Researcher: The surface this nanobody covers is a stretch of beta strands, with neighbouring loops and one side of a helix, on a bacterial dinitrogenase iron-molybdenum cofactor biosynthesis protein.

The target sequence is MQKLKVAFATDNGKTFMGRHFGDADYYHIYEIDENNSELINIIKNTTEEEDIHADPKKAGSIAKLLKQENVQIVVSKIFGPNIKRIKKKFVCILMKQNSIENGIDVIKTNFLTIAEEWEIGENRKHLSL

The starting nanobody is QVQLQESGGGLVQAGGSLRLSCAASGSITRIYIMGWYRQAPGKQRELVAHSNYGGIPQYADSVKGRFTISRDNAKNTVYLQMNSLKPEDTAVYYCNAIGADSGGEILEYWGQGTQVTVSS

Here is the predicted structure of the unmutated complex.
Amino acid sequence: MQKLKVAFATDNGKTFMGRHFGDADYYHIYEIDENNSELINIIKNTTEEEDIHADPKKAGSIAKLLKQENVQIVVSKIFGPNIKRIKKKFVCILMKQNSIENGIDVIKTNFLTIAEEWEIGENRKHLSL
Amino acid sequence: QVQLQESGGGLVQAGGSLRLSCAASGSITRIYIMGWYRQAPGKQRELVAHSNYGGIPQYADSVKGRFTISRDNAKNTVYLQMNSLKPEDTAVYYCNAIGADSGGEILEYWGQGTQVTVSS
């Protein structure tokens, strides 16, 4: 049974935040299929304001950490201009839901469409759910 | 309720090594991130290293190549191997752990700290 590894940009683990994907305090990584979801890992964003500005090679390090965790799908209310770069590595979901729980439900409902978008590779487009 | 207990601090000459341990106990949900912060007198507490549940580490630039973090998820324990110690590493080292409740809400825990002193 295929499962997708999905990272949710969040500051509290319960709701999406109103900032760009790369600015979240945490990334909650779930394994999701059509029927089930499980929180399997968390990445803490260690790019403190000063670290981000003082060390440019740390910019984009979140994407590297997510790839190391074999994340396929990234979810945020906002991606900003970086979505053009991020969508080459991940399926990007612009989420209309406010809670992570409701976001998970929508992903389950659209599971096959999301999985197909992942298989497209670098030419994929983002999804809005 | 989670409690974090640090051990392994002490006094060491520059160039020496120490190994810190931190064990979590109590009513534990899964602890997703365990790691170490440090605070020297008159300075802000800063990240040293942390490791997520899969063991992927992140290090402060000042310790890369000298310090190694590892964890044993079965024991809810994190380790910090500190090699090539410098006087600048002198600080109180605090264990930090991040879990989540059943609804995904972040739960953060801190230890009491252990002193590391590196003499010239």

Numbering runs sequentially along each chain, without an antibody scheme. How do they meet?

Modeller: All structures and outcomes here are model predictions, so experiments might show something different. The binder's CDR1 lies along target L39 to K44, CDR2 reaches from target N41 to helix residues L65, Q68 and E69, and CDR3 covers target N12, K14, Y26 and H28. Framework residues meet target K44 and T46.

Researcher: What happens with N52L in CDR2 and G103W in CDR3?

Modeller: They give a large predicted loss. Binder N52 hydrogen-bonds to target N41 and E69, which leucine cannot do, while tryptophan adds bulk where G103 grazes target G13 and K14. The variant cannot be placed reliably, and either substitution could be responsible.

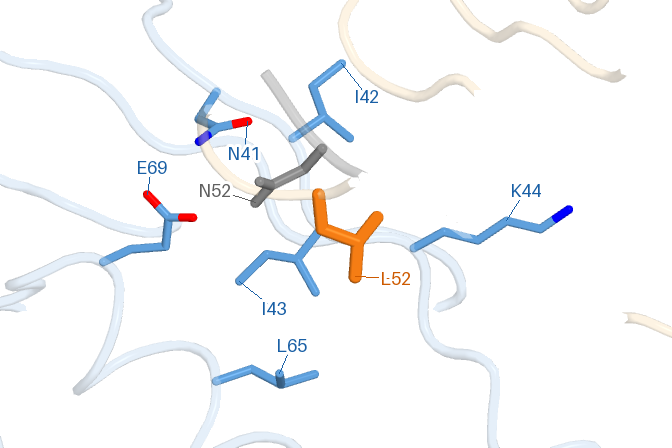
N52L near target N41, I42 and E69, with the variant laid onto the earlier pose, the old side chain gray, the new one orange and target residues blue. Here and below, any dashes link polar atoms that lie close in one sampled model; the description keeps to bonds found in a majority of the models.

Researcher: And Y53I, in CDR2?

Modeller: It is inferior to the start by the score. The backbone of binder Y53 hydrogen-bonds to target N41, whereas isoleucine only brushes I40 and N41. Binder N52 also loses its bond to N41, so the branched side chain may disturb how the loop sits.

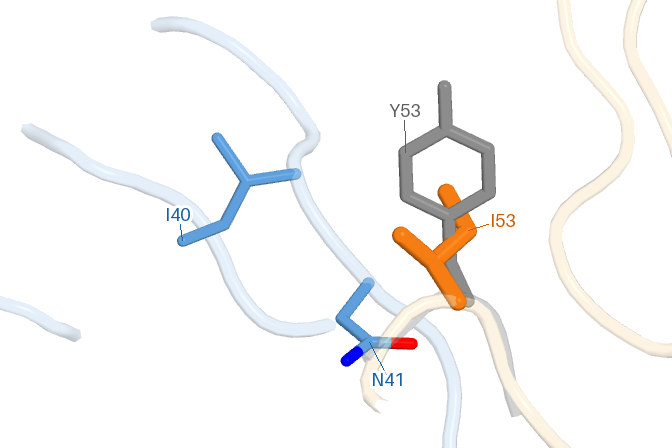
Y53I beside target I40 and N41.

Researcher: What about G54S with Q58Y, both in CDR2?

Modeller: The pair is predicted to be beneficial and becomes the running best. Binder G54 scarcely meets target N41, but serine's small hydroxyl bonds to both N41 and E69. Binder Q58 bonds to the target K44 backbone and rests on L65; tyrosine trades these for packing against T46. Binder N52 also gains a bond to the target I42 backbone. The added polar contacts plausibly help, though neither substitution is isolated.

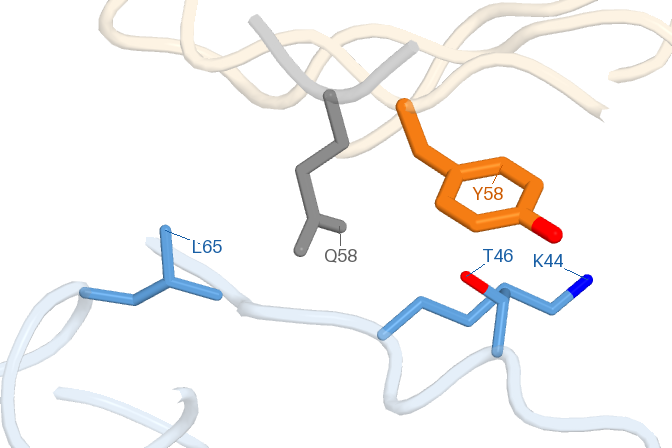
Q58Y with target K44, T46 and L65.

Researcher: On that background, how do G55L and I56P fare in CDR2?

Modeller: They are far inferior by the score. Leucine packs against target I43, L65, Q68 and E69, where glycine had no lasting contact, but proline gives up most of isoleucine's contact with Q68 and E69. Binder N52 loses its bond to target E69, and Y53 its bond to N41. The new packing apparently cannot make up for a disturbed loop.

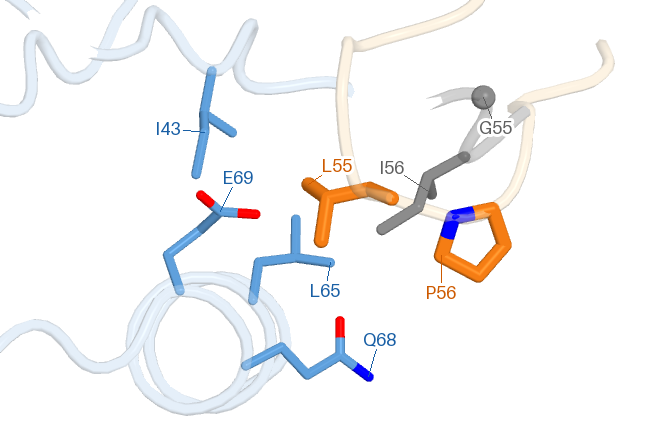
G55L and I56P with target I43, L65, Q68 and E69, the old binder laid onto the new pose.

Researcher: What does I28V do in CDR1?

Modeller: It brings a predicted gain and joins the running best. Neither side chain holds a contact with the target. In CDR3, binder E105 regains packing on target K14, and I106 packs on N12 and forms a backbone hydrogen bond with it. The effect looks indirect, and the contacts do not show how it arises.

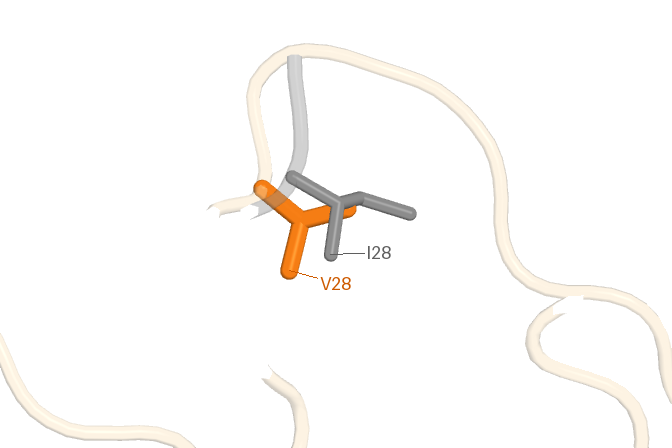
I28V, with no target residue close enough to draw.

Researcher: How about Y32F in CDR1 with I56S in CDR2?

Modeller: That is predicted to be neutral, so the running best stands. Phenylalanine keeps tyrosine's packing along target L39 to I42 but lacks the hydroxyl that bonds to the L39 backbone. Serine swaps isoleucine's packing on target Q68 and E69 for a hydrogen bond to E69. The ring may matter more than its hydroxyl, although the substitutions could offset each other.

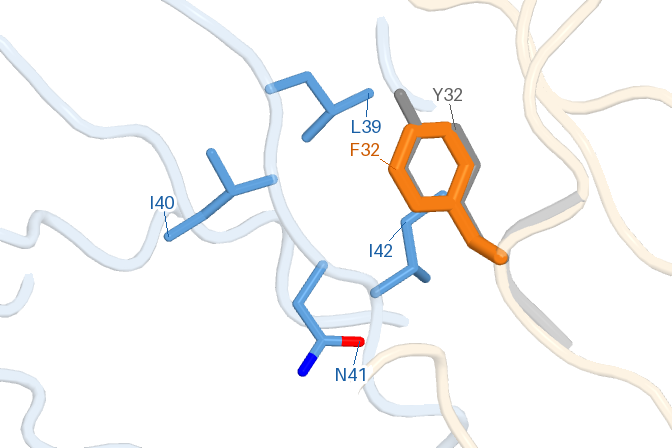
Y32F against target L39, I40, N41 and I42.

Researcher: And Y32K with I33V, both in CDR1?

Modeller: The predicted loss is large. Lysine replaces the flat ring lying along the target strand with a flexible, charged chain, and valine shortens a side chain that packs on target I42 and K44. Lost hydrophobic coverage is a plausible cause, but no dependable pose emerges to show it.

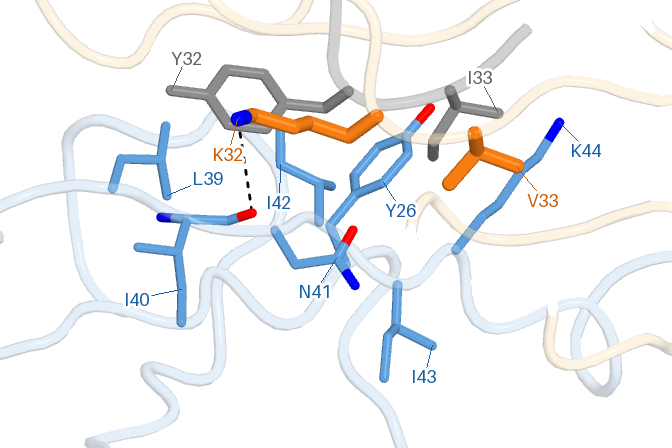
Y32K and I33V with target Y26 and L39 through K44.

Researcher: What comes of R30K in CDR1 with Y53G in CDR2?

Modeller: Together they are predicted to be strongly deleterious. In the running best, binder R30 forms a salt bridge with target E38 and bonds to the I40 backbone. Lysine keeps the charge but merely skims I40. Glycine at 53 loses the backbone bond to target N41, and binder N52 lets go of its bonds to N41 and I42. Both loops lose contacts with the strand, so the blame cannot be divided.

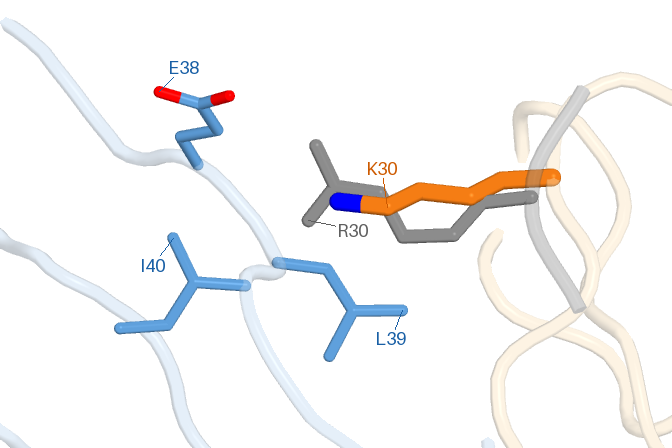
R30K near target E38, L39 and I40.

Researcher: What if R30I is paired with I56K?

Modeller: That variant falls far below the running best by the score. Isoleucine cannot make arginine's polar contacts and sits clear of the target. Lysine exchanges packing on the target helix for a hydrogen bond to Q68. The pose shifts and binder N52 again loses its strand bonds, suggesting that the new bond is poor compensation.

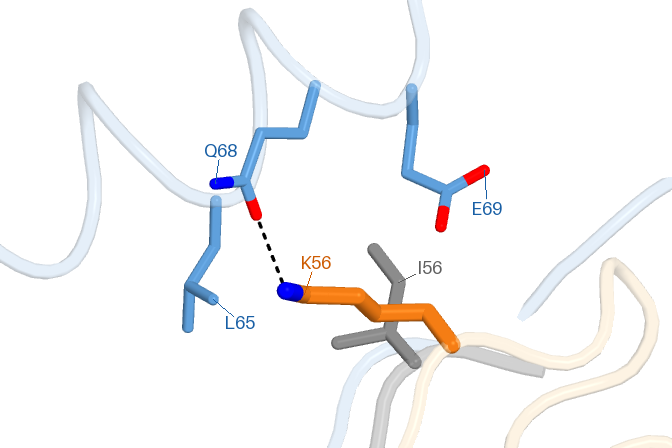
I56K beside target L65, Q68 and E69.

Researcher: How does G55L behave alone?

Modeller: It gives a large predicted loss. Here neither glycine nor leucine keeps a target contact, so contacts do not explain it. The CDR2 turn may need a backbone shape that glycine adopts easily, which would also fit the earlier pair containing G55L.

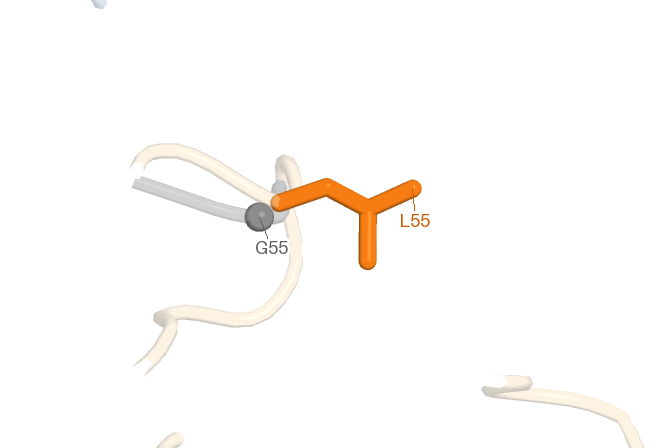
G55L, with no target residue within drawing range.

Researcher: And Y32R in CDR1 with G103S in CDR3?

Modeller: These are predicted to be highly deleterious. Arginine removes the ring from target L39 to I42, serine adds a side chain near target G13 and K14, and the pose becomes uncertain. The resemblance to the Y32K variant points toward position 32, but neither charged replacement appears alone.

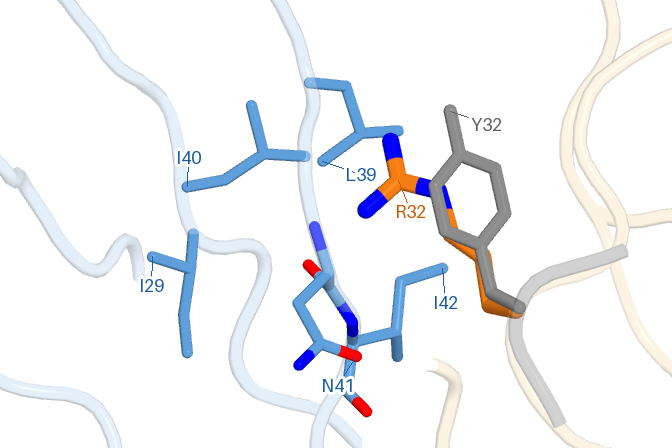
Y32R near target I29 and L39 through I42, with the variant laid onto the earlier pose.

Researcher: What about I56P by itself?

Modeller: By the score it is far inferior. Isoleucine's packing on target Q68 and E69 dwindles to light contact, and binder N52 loses its bonds to target N41 and I42. The serine variant loses that packing and those bonds too, yet comes out neutral, so proline's rigid backbone is the likelier problem.

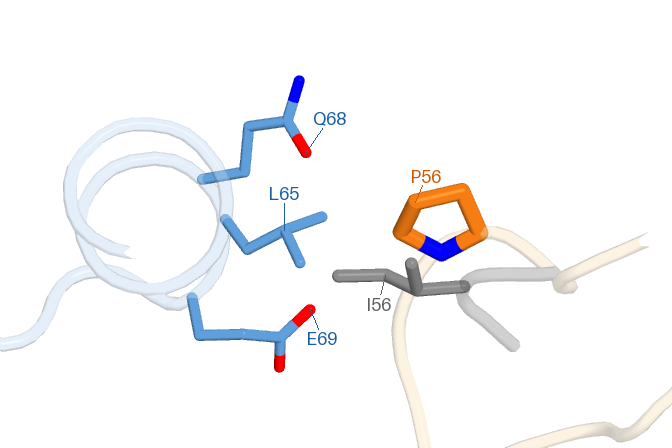
I56P with target L65, Q68 and E69.

Researcher: How does Y53I do on the present running best?

Modeller: It is again a predicted loss. The backbone bond to target N41 gives way to faint contact with I40 and N41, and binder I56 loses its packing on target Q68. Both backgrounds suggest that tyrosine positions this backbone better than isoleucine does.

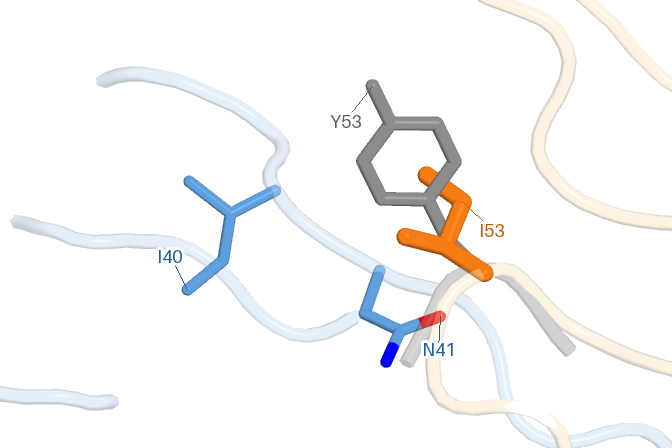
Y53I next to target I40 and N41.

Researcher: What about G99R and G103L, both in CDR3?

Modeller: This variant is superior by the score and becomes the running best. Position 99 stays away from the target as either residue. Leucine lightly touches target G13 and Y30, where glycine brushed G13 and K14. Binder G104 gains a backbone hydrogen bond to target H28, so the loop may settle more favorably, though neither substitution can take the credit alone.

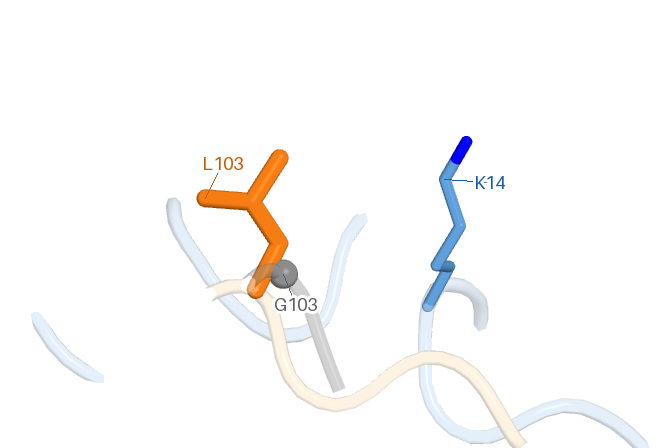
G103L near target K14.

Researcher: And R30Y in CDR1 with N52S in CDR2?

Modeller: A large predicted loss follows. Binder R30, which now bonds only to the target I40 backbone, gives way to a tyrosine with no stable contact. Serine keeps asparagine's bond to target E69 but loses the one to the I42 backbone, perhaps because it is shorter. Either lost link to the strand could matter.

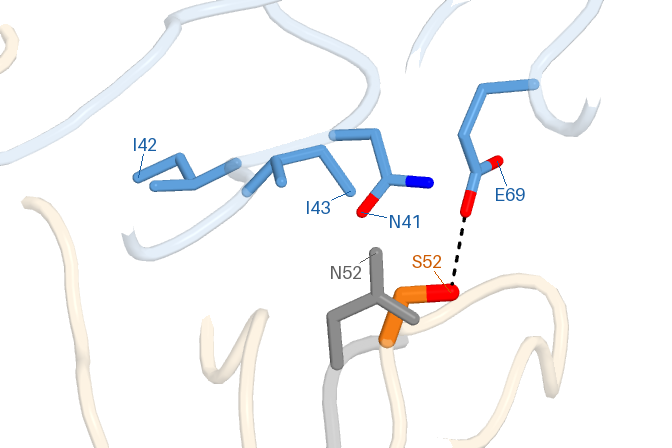
N52S with target N41, I42, I43 and E69.

Researcher: Which design is best overall?

Modeller: The one carrying I28V, G54S, Q58Y, G99R and G103L. It is far superior to the start by the score, with a confidently predicted interface.

Its sequence is QVQLQESGGGLVQAGGSLRLSCAASGSVTRIYIMGWYRQAPGKQRELVAHSNYSGIPYYADSVKGRFTISRDNAKNTVYLQMNSLKPEDTAVYYCNAIRADSLGEILEYWGQGTQVTVSS

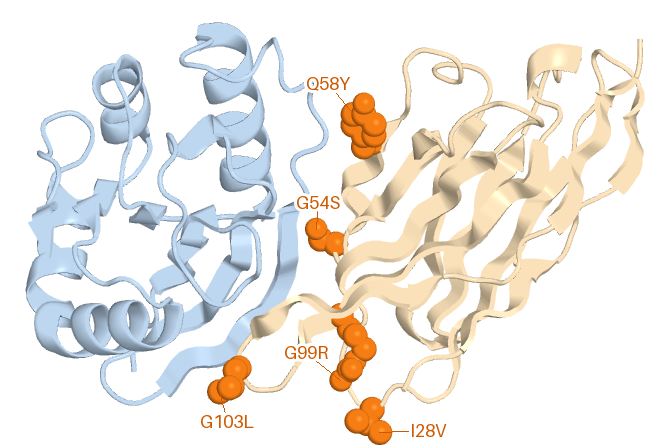
The whole final complex, with the target pale blue, the binder pale orange and side chains that differ from the start as orange spheres.

Researcher: What does this target want from a binder?

Modeller: The predictions favor close coverage of the target strand from L39 to K44, with an aromatic ring at binder 32, isoleucine at 33 and arginine at 30 reaching the strand's backbone. Around target N41, I42 and E69, they favor small hydrogen-bonding side chains, binder N52 and S54, with tyrosine at 53 and glycine at 55. Binder 56 appears to accept isoleucine or serine against the helix.

In the favored design, binder Y37 bonds to target K44, while L47, H50 and Y58 cover T46. CDR3 makes backbone bonds to target N12 and H28, and binder I98 and I106 pack on target Y26. V28 helps without direct contact, and R99 and L103 are supported only as a pair.

The predictions argue against isoleucine at binder 53, leucine at 55 and proline at 56. On the weaker evidence of paired substitutions, they also discourage a positive charge at 32 and replacing R30 or N52.